Changing an antibody against a protein kinase domain-containing protein

The target is a protein kinase domain-containing protein from Euteleostomi: LFQLVILVFTMELFKQQDVEDFYEVGEELGSGQFAIVKQCRERSSGLDYAAKFIKKRQSLASSRGVRREDIEREVTILQQVQHPNIVTLHDVYENRTDVVLILEL

The starting antibody Fv, with heavy (H:) and light (L:) chains each numbered sequentially: VH: QVQLQESGPGLVAPSQSLSITCTVSGFSLTSYVINWVRQPPGKGLEWLGMIWHTGRIAYNSALKSRLSISKDNSKSQVFLKMNSLHTDDTARYYCARMQEASLAYWGQGTTVTVSS VL: DIVLTQSPASLSASVGETVTITCRASGNIGDLLAWYQQKQGKSPQLLVYYASNLADGVPSRFSGSGSGTQYSLKINSLQPDDFGSYYCQHVSPRSLTFGGGTKLEIK

Here is the predicted structure of the unmutated complex.
């Protein structure tokens, strides 16, 4: 019961939509072991952001990808902080393989 | 065809509140960012704030304590409220739709006079 | 926050002349700079977006240029209909800013 409620709550925070329907994704700005950062442009405004594609861990036995709870922790922290020296989270998308964070540049 | 139209009170006394409605047609508020801009008589353009398709809002920091922007997507309306009016708030008030990081579509504007 | 400084504040010119209006940003804004024309009693009209792209329906005698912190609007062969006020504009995810304006008057 609590696990189902937690899952439903976190699905409300992450949009289950294709990020490319709302953003024009451009060149890679950087990459790490489980994340790629690309430039993107929001279609509704024409403003530029960074899109951080975080590879999800597909099974408990795998060491590939980031655990869901770690992604959720990062999102929660970014949502709670507004500071001129801290990256601002604009939006969050999710597909089968990735969570995509839209970040102000 | 894209249209925006502002509707406001015309004359308002100081210390009271201003409410202006921007009614849009030809597009959905779920797809575009709407801006509020004002222009005092004989002066330049001053940005007040913007509301995203998602409902996220940014305000002019100098006016933030007195401003409130909201919208009703189903009615195709965007609302501006400004509290604690001064005579300096006398201006023509515009709503405008953002596109390509610019304001491509503007309403005709509505004049608000703050006078006792 | 970015501050936009337009110059000149006012300008007198004759029909047929070429004029240049400048907009200087307090920091690097890339191509996120737009230009507007406003005729007396009318709403502003977009002329240029992304620093150099001409908006639909704008005559080719208008052109925008610049990058970084320095931007210009050039108007070739002024027509009577070109007199009015001109504004530059920048936008970021947190704010939108206009320049102080340039009034273009007939000499």
């Amino acid at each position: 019961l609590f696990q189902l409620v937690i899952l439903v709550f976190t699905m409300e925070l992450f949009k289950q939509q294709d990020v490319e329907d709302f953003y024009e994704v451009g060149e890679e700005l950087g990459s790490g072991q489980f994340a790629i950062v690309k430039q993107c442009r929001e279609r509704s405004s024409g403003l530029d952001y960074a899109a951080k594609f975080i590879k999800k861990r597909q099974s408990l036995a795998s060491s590939r990808g980031v655990r869901r709870e770690d992604i959720e922790r990062e999102v929660t922290i970014l949502q709670q902080v507004q500071h001129p020296n801290i990256v601002t989270l604009h939006d969050v998308y999710e597909n089968r393989t990735d969570v995509v964070l839209i970040l102000e540049l | 065809q894209v249209q925006l139209q502002e509707s406001g009170p015309g004359l308002v006394a100081p210390s009271q509140s201003l409410s202006i409605t921007c009614t849009v047609s030809g597009f959905s508020l779920t797809s575009y960012v709407i801006n509020w801009v004002r222009q005092p008589p004989g002066k330049g353009l001053e940005w007040l704030g913007m509301i995203w398709h998602t409902g996220r809002i940014a305000y002019n920091s100098a006016l933030k304590s007195r401003l409130s922007i909201s919208k009703d997507n189903s009615k195709s309306q965007v609302f501006l409220k400004m509290n604690s009016l001064h005579t300096d708030d006398t201006a023509r008030y515009y709503c405008a739709r953002m596109q390509e990081a610019s304001l491509a579509y503007w309403g005709q504007g509505t004049t608000v006079t703050v006078s006792s | 926050d970015i501050v936009l400084t337009q110059s000149p504040a006012s300008l007198s010119a004759s029909v047929g002349e070429t004029v240049t209006i400048t907009c200087r940003a307090s920091g690097n804004i890339g191509d996120l700079l737009a230009w507007y024309q406003q005729k007396q009693g009318k709403s502003p009209q977009l002329l240029v977006y992304y620093a150099s792209n001409l908006a639909d329906g704008v005559p080719s005698r208008f052109s925008g240029s610049g990058s970084g912190t320095q931007y210009s609007l050039k108007i070739n062969s002024l027509q009577p209909d070109d007199f009015g006020s001109y504004y530059c504009q920048h936008v970021s995810p947190r704010s939108l800013t206009f320049g102080g304006g340039t009034k273009l008057e007939i000499k």

Every structure and binding effect described here is computed, and none is measured.

What happens when the starting design, our first parent sequence, receives H:Y32L, H:T54N and H:A101I? H:Y32 grazes target S44 (target residues carry no prefix), H:T54 grazes K15 and D91, and H:A101 makes a backbone hydrogen bond with S45.

Prediction: The modelled interaction gets much weaker, with no reliable pose. A branched isoleucine may crowd the close backbone approach to S45, though the other replacements could also contribute.

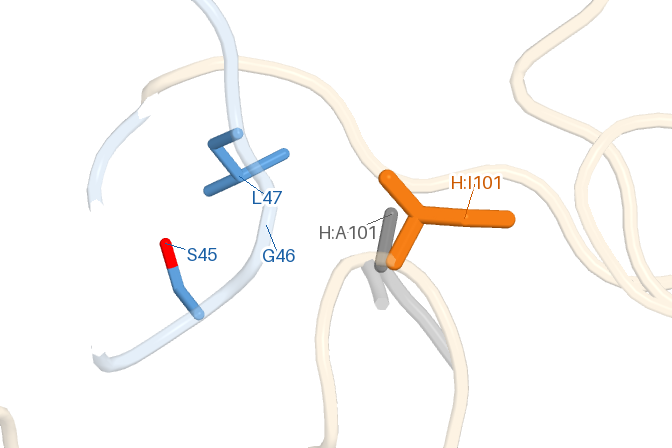
H:A101I is overlaid on the parent's pose near S45, G46 and L47, with the old side chain gray, the new one orange and target residues blue. Dashes in these pictures mark polar contacts in a single prediction; the discussion ignores those that don't recur across predictions.

How does a mutant with H:I34V and H:Q99E fare? H:I34 has no lasting target contact, and H:Q99 only brushes S45.

Prediction: The pair is predicted to be harmless but no real help, so the parent sequence stays. Valine makes no steady contact either, and glutamate still brushes S45, probably too lightly for its charge to matter.

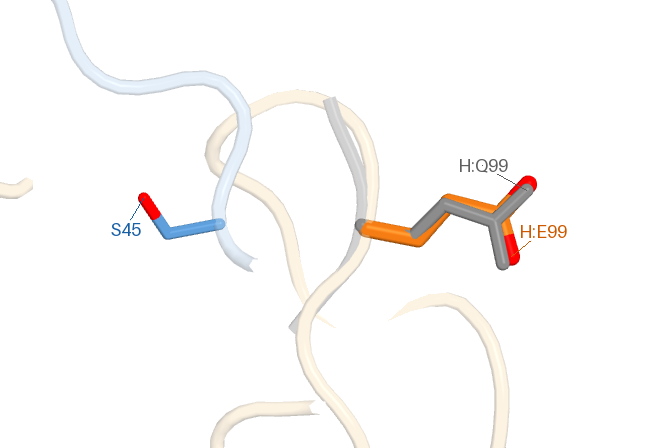
H:Q99E is shown beside target S45.

What about H:V33N, H:A101M and L:P93F together? H:V33 rests against S45, H:A101 bonds to that residue's backbone, and L:P93 lies against Y49 and E104.

Prediction: A large predicted loss follows, and the complex cannot be placed with confidence. Methionine and phenylalanine both add bulk where small residues already reach the target, so crowding is plausible.

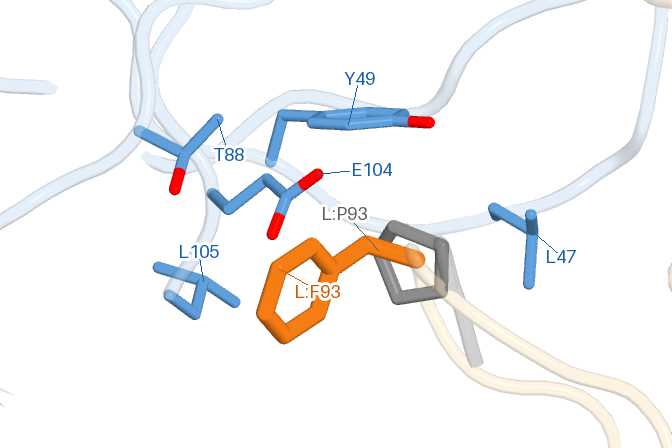
L:P93F is overlaid on the parent's pose among L47, Y49, T88, E104 and L105.

What do H:V33E and L:R94Q do? H:V33 sits against S45, while L:R94 has a hydrogen bond to T88 and a salt bridge with E104.

Prediction: The modelled interaction gets stronger, and this mutant becomes the parent sequence. H:E33 hydrogen-bonds to S44, despite the like charge of nearby E42, while L:Q94 has no steady contact. H:T30 and H:H53 gain hydrogen bonds to K15, and H:S31 meets F22. The backbone bond of H:A101 moves from S45 to S44, and L:Y50 loses its hold on R41 and G46. Glutamate can accept a bond from a serine hydroxyl, as valine cannot, which may explain part of the gain.

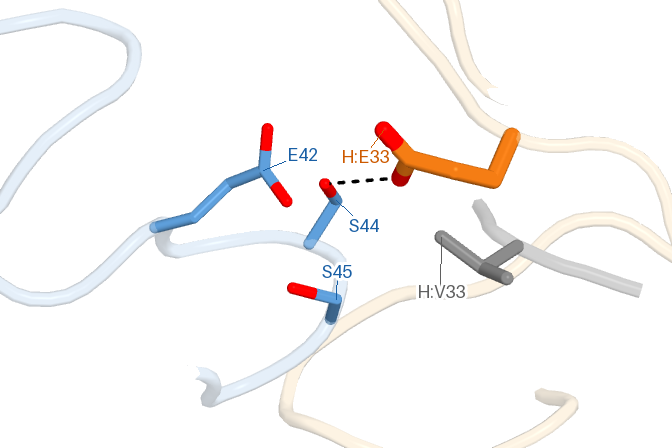
H:V33E is shown with E42, S44 and S45.

Where do H:I57T, H:Q99E and H:A101P lead? H:I57 has no steady contact, H:Q99 skims R43 and S44, and H:A101 is bonded to the S44 backbone.

Prediction: They are predicted to impair binding severely, leaving no trustworthy pose. Proline is the main suspect, since it lacks an amide hydrogen to donate and restricts the loop's shape, and H:Q99E appeared harmless earlier.

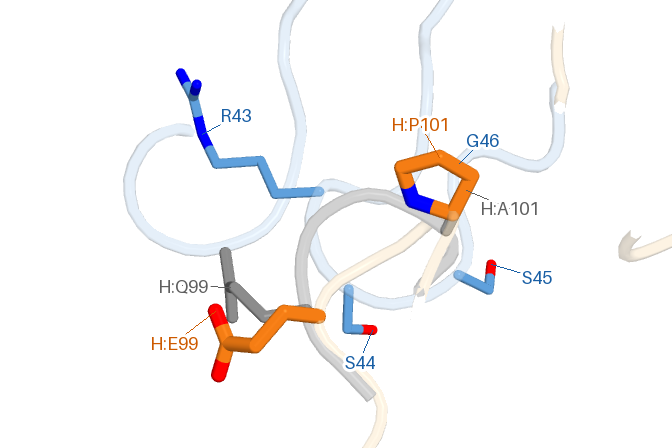
H:A101P and H:Q99E are overlaid on the parent's pose beside R43, S44, S45 and G46.

What follows from H:R56V, L:D31N, L:L32G and L:Y50H? H:R56 just reaches E104, L:D31 has no steady partner, L:L32 brushes G46, and L:Y50 skims R41, R43 and G46.

Prediction: The predicted loss is large, and no dependable pose emerges. Such faint contacts do not explain the result.

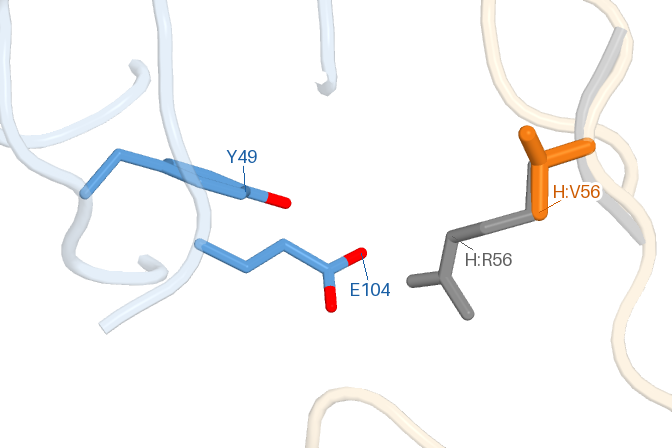
H:R56V is overlaid on the parent's pose near Y49 and E104.

How does the interface respond to H:E33K, H:W52D, H:A101N and L:P93A? H:E33 bonds to S44 near E42, H:W52 lies against H90, H:A101 bonds to the S44 backbone, and L:P93 touches L47.

Prediction: The combination is predicted to be very harmful, and the pose becomes uncertain. Lysine might seem a natural partner for E42, but it cannot accept a hydrogen bond as glutamate does. Aspartate also removes tryptophan's broad packing surface, so several causes are possible.

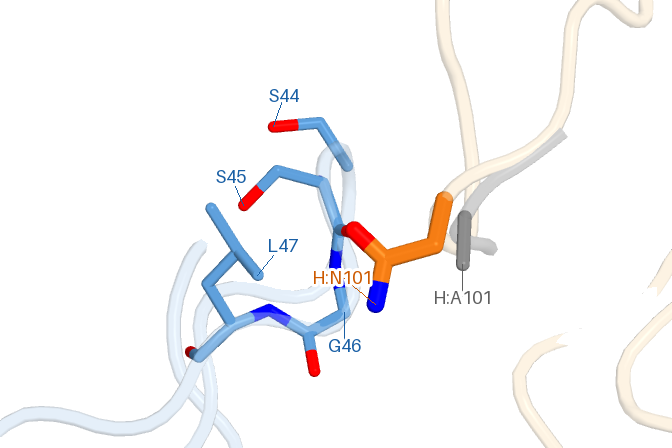
H:A101N is overlaid on the parent's pose beside S44, S45, G46 and L47.

What comes of H:Q99E, H:E100R and L:V91S? H:Q99 skims R43 and S44, H:E100 makes backbone hydrogen bonds with both, and L:V91 brushes S45 and L47.

Prediction: This is a predicted gain, and all the replacements pass into the parent sequence. The pose shifts: H:R100 bonds backbone to backbone with S45, H:E33 adds packing and a backbone-directed bond there, and H:M98 settles against L47. H:E99 and L:S91 touch only lightly, and the K15 and F22 contacts disappear. The benefit may come from a closer fit around S45, though no replacement can be singled out.

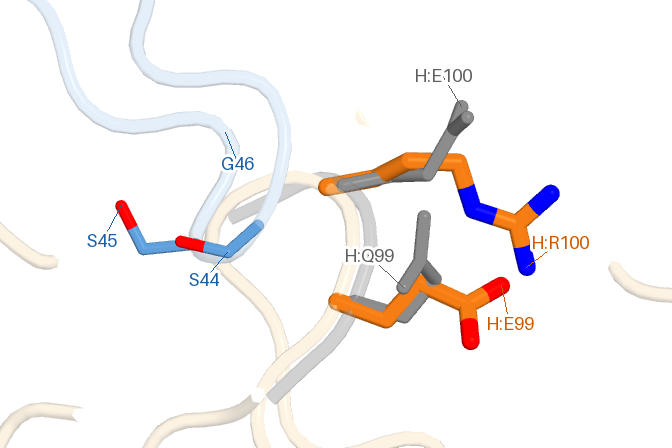
H:E100R and H:Q99E are shown near S44, S45 and G46, with the old binder overlaid on the new pose.

What is the effect of H:I34V, L:G30S, L:L32S and L:S52D? Only L:L32 reaches the target, lightly touching R41, G46 and D48.

Prediction: The set is predicted to improve binding and is carried into the parent sequence. None of the new residues makes steady contact. Neighbouring L:D31 loses both a salt bridge with R41 and an unfavorable approach to D48. Relief of that repulsion may help, but the contacts give no clear explanation.

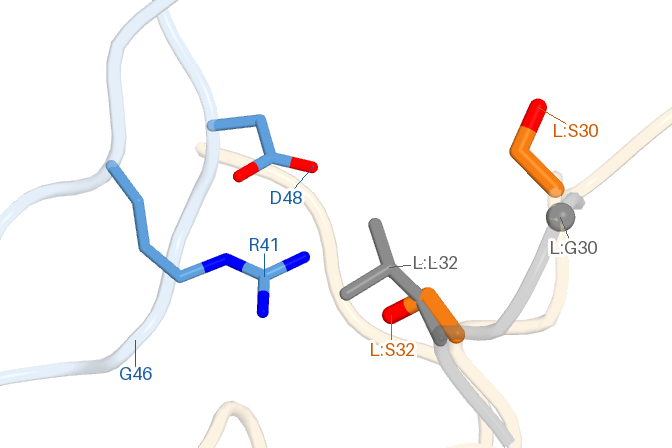
L:L32S and L:G30S are shown with R41, G46 and D48.

What if the mutant carries H:E33I, L:S91A and L:Q94R? H:E33, still near E42, packs against and hydrogen-bonds to both S44 and S45. L:S91 grazes L47, and L:Q94 now rests on E104 and bonds to it.

Prediction: The modelled interaction gets far weaker. Isoleucine keeps only the packing on S45, and H:W52 loses a hydrogen bond to E42. L:A91 still grazes L47, and L:R94 forms a salt bridge with E104. That bridge apparently cannot offset the missing hydrogen bonds.

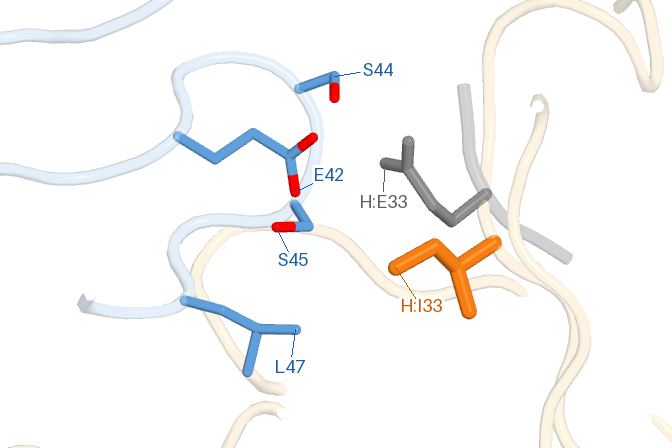
H:E33I is shown among E42, S44, S45 and L47.

How do H:S31I, H:E33Q and H:R56K compare with the parent sequence? H:S31 brushes S44, H:E33 holds S44 and S45, and H:R56 lies against H90 while bonding to the L89 backbone.

Prediction: They bring a large predicted loss, with no convincing pose. Even similar residues differ: glutamine is a weaker hydrogen-bond acceptor than glutamate, and lysine lacks arginine's flat tip for lying against histidine. The bulkier H:I31 could also be responsible.

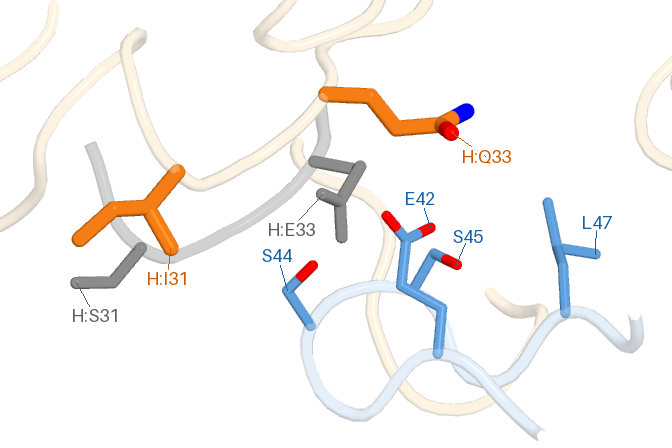
H:E33Q and H:S31I are shown with E42, S44, S45 and L47.

What results from H:I57T, H:A58S, L:P93R and L:Q94R? Neither heavy-chain residue has a steady contact. L:P93 lies against Y49 and E104, and L:Q94 packs and bonds with E104.

Prediction: The mutant is predicted to impair binding. Yet L:R93 keeps the packing, reaches L105 and bonds to Y49 through its backbone, while L:R94 bonds to T88 and forms a salt bridge with E104. The heavy-chain replacements make no steady contact, and H:W52 comes away from L47. That lost packing, or the loss of proline's rigidity, may outweigh the additions.

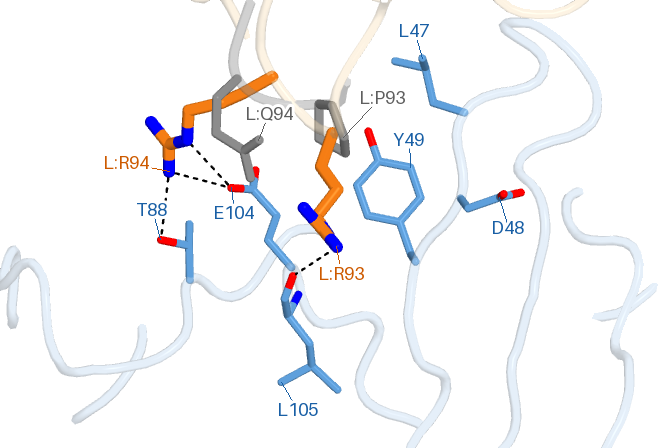
L:P93R and L:Q94R are shown with L47, D48, Y49, T88, E104 and L105.

What happens with H:R56G, H:A101V, L:S91G and L:S92G? H:R56 engages L89 and H90, H:A101 bonds to the S45 backbone, and both serines graze L47.

Prediction: These are predicted to be very harmful, and no pose is well supported. Glycine removes the arginine's side-chain contacts and may loosen the loops, while valine again enlarges H:A101.

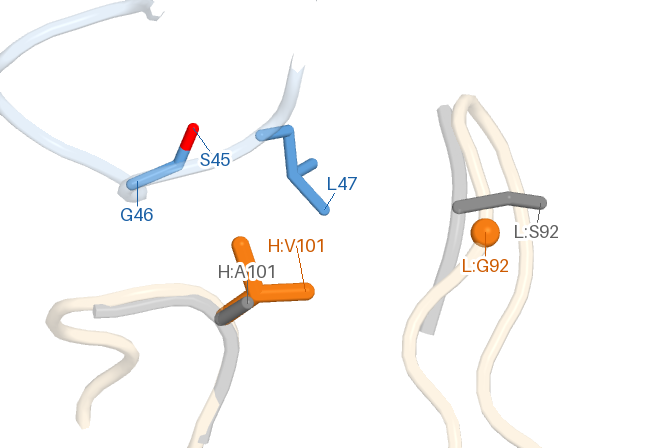
H:A101V and L:S92G are overlaid on the parent's pose near S45, G46 and L47.

What about pairing H:E33I with L:P93R? The glutamate bonds to S44 and S45, and the proline rests on Y49 and E104.

Prediction: The modelled interaction gets much weaker, and its geometry is unresolved. L:P93R appeared earlier in a milder loss, whereas both mutants with H:E33I fare very poorly. This points toward the missing glutamate without isolating it.

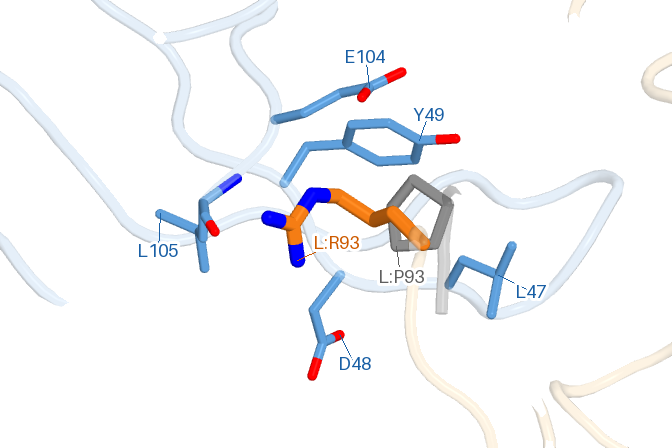
L:P93R is shown with L47, D48, Y49, E104 and L105.

How does the design take H:Y32H, H:W52H and L:Y50D? H:Y32 brushes S44, and H:W52 bonds to E42 while covering L47 and H90. L:Y50 lies against R41 and bonds to the G46 backbone.

Prediction: A steep predicted loss results. H:H32 still brushes S44, but H:H52 keeps only the H90 contact, and L:D50 trades tyrosine's contacts for a salt bridge with R41. Large aromatic residues probably suit positions 52 and 50 because they can pack and donate a hydrogen bond at once.

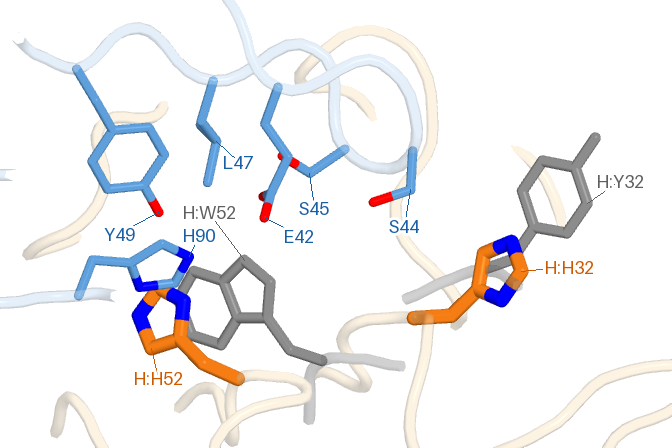
H:W52H and H:Y32H are shown with E42, S44, S45, L47, Y49 and H90.

What do H:S31I and L:S91D bring? These serines lightly touch S44 and L47, respectively.

Prediction: The pair is predicted to impair binding greatly, with no credible pose. A charge beside nonpolar L47 could be costly, as could bulk beside S44, but the slight original contacts cannot settle the cause.

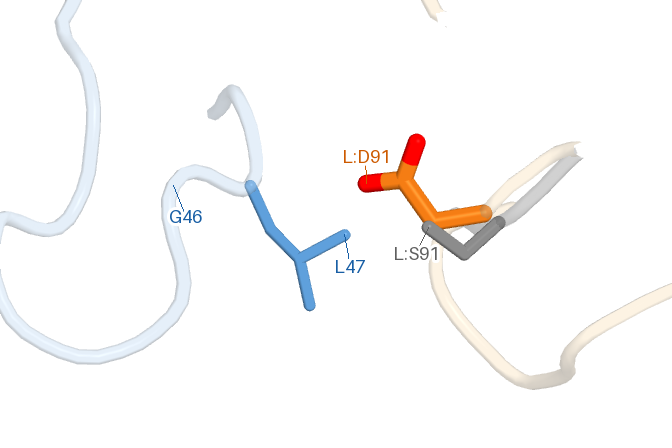
L:S91D is overlaid on the parent's pose beside G46 and L47.

Where do H:E33R and L:P93Q take the design? H:E33 holds S44 and S45 close to E42, while L:P93 packs against Y49 and E104.

Prediction: The predicted loss is large, and the binder has no reliable placement. As with lysine, offering E42 a positive partner is not enough in this combination. Arginine's side chain cannot accept the serines' hydrogen bonds, and glutamine may relax the light-chain loop.

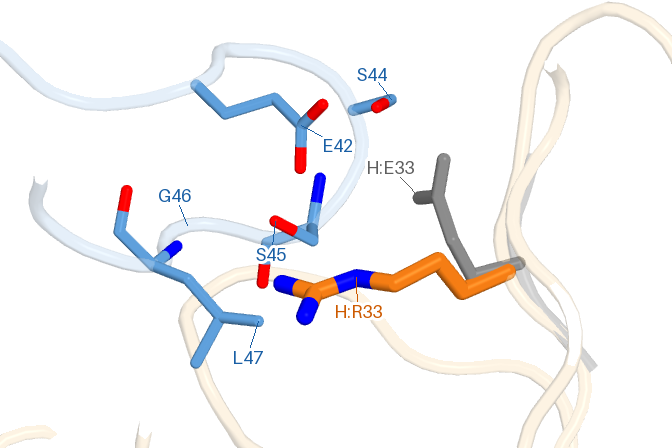
H:E33R is overlaid on the parent's pose among E42, S44, S45, G46 and L47.

What follows from H:E33P, H:E99D, H:R100E and L:Y50R? H:E33 bonds to S44 and S45, H:E99 skims both, H:R100 bonds to the S45 backbone, and L:Y50 engages R41 and G46.

Prediction: The modelled interaction gets far weaker. H:D99 and H:E100 preserve their predecessors' contacts, but H:P33 retains only packing on S45. L:R50 keeps tyrosine's contacts while placing a positive charge beside R41. Lost hydrogen bonds and added repulsion are the likely costs.

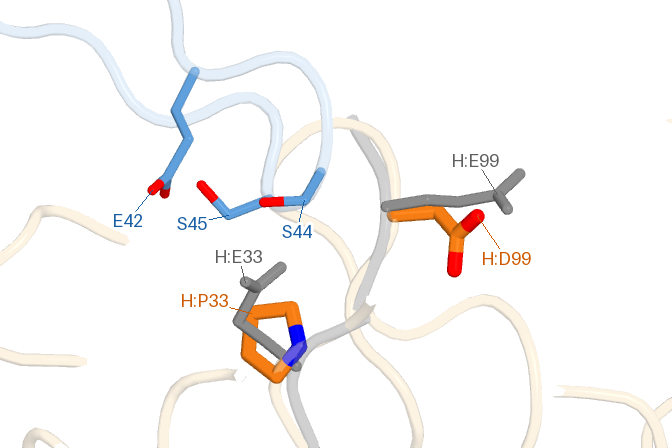
H:E33P and H:E99D are shown with E42, S44 and S45.

The best design overall is the last parent sequence, carrying H:V33E, H:I34V, H:Q99E, H:E100R, L:G30S, L:L32S, L:S52D, L:V91S and L:R94Q. It has a confidently modelled interface and a large predicted gain over the start.

Its sequence is: VH: QVQLQESGPGLVAPSQSLSITCTVSGFSLTSYEVNWVRQPPGKGLEWLGMIWHTGRIAYNSALKSRLSISKDNSKSQVFLKMNSLHTDDTARYYCARMERASLAYWGQGTTVTVSS VL: DIVLTQSPASLSASVGETVTITCRASGNISDSLAWYQQKQGKSPQLLVYYADNLADGVPSRFSGSGSGTQYSLKINSLQPDDFGSYYCQHSSPQSLTFGGGTKLEIK

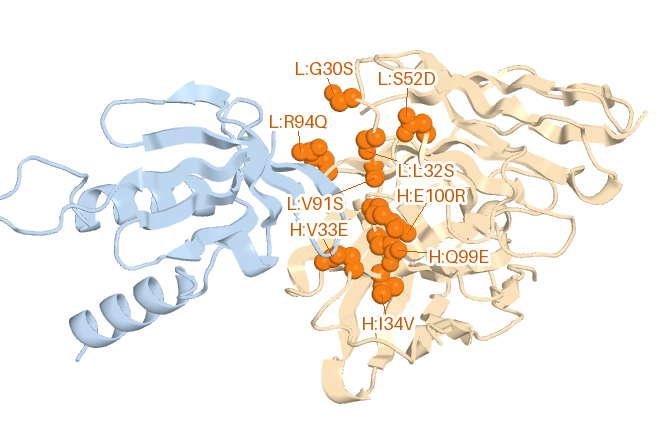
The final complex shows the target in pale blue, the binder in pale orange and side chains that differ from the start as orange spheres.

What does this target want from a binder? The predictions favor a close hold on its S44 and S45 loop, with glutamate at H:33 accepting hydrogen bonds, methionine at H:98 packing against S45 and L47, and the backbones of H:100 and H:101 bonding to S45. They favor alanine at H:101, since every mutant with a larger residue or proline there loses its pose.

Around that centre, the predictions favor residues that both pack and hydrogen-bond: H:W52 at E42, L47 and H90, H:R56 at L89 and H90, L:Y50 at R41 and G46, and L:Q94 at E104. A compact, rigid L:P93 suits Y49 and E104. They disfavor shrinking the aromatics, replacing H:E33 merely to escape E42, or giving up packing and hydrogen bonds for a salt bridge. Because the replacements come in groups, these preferences remain inferences.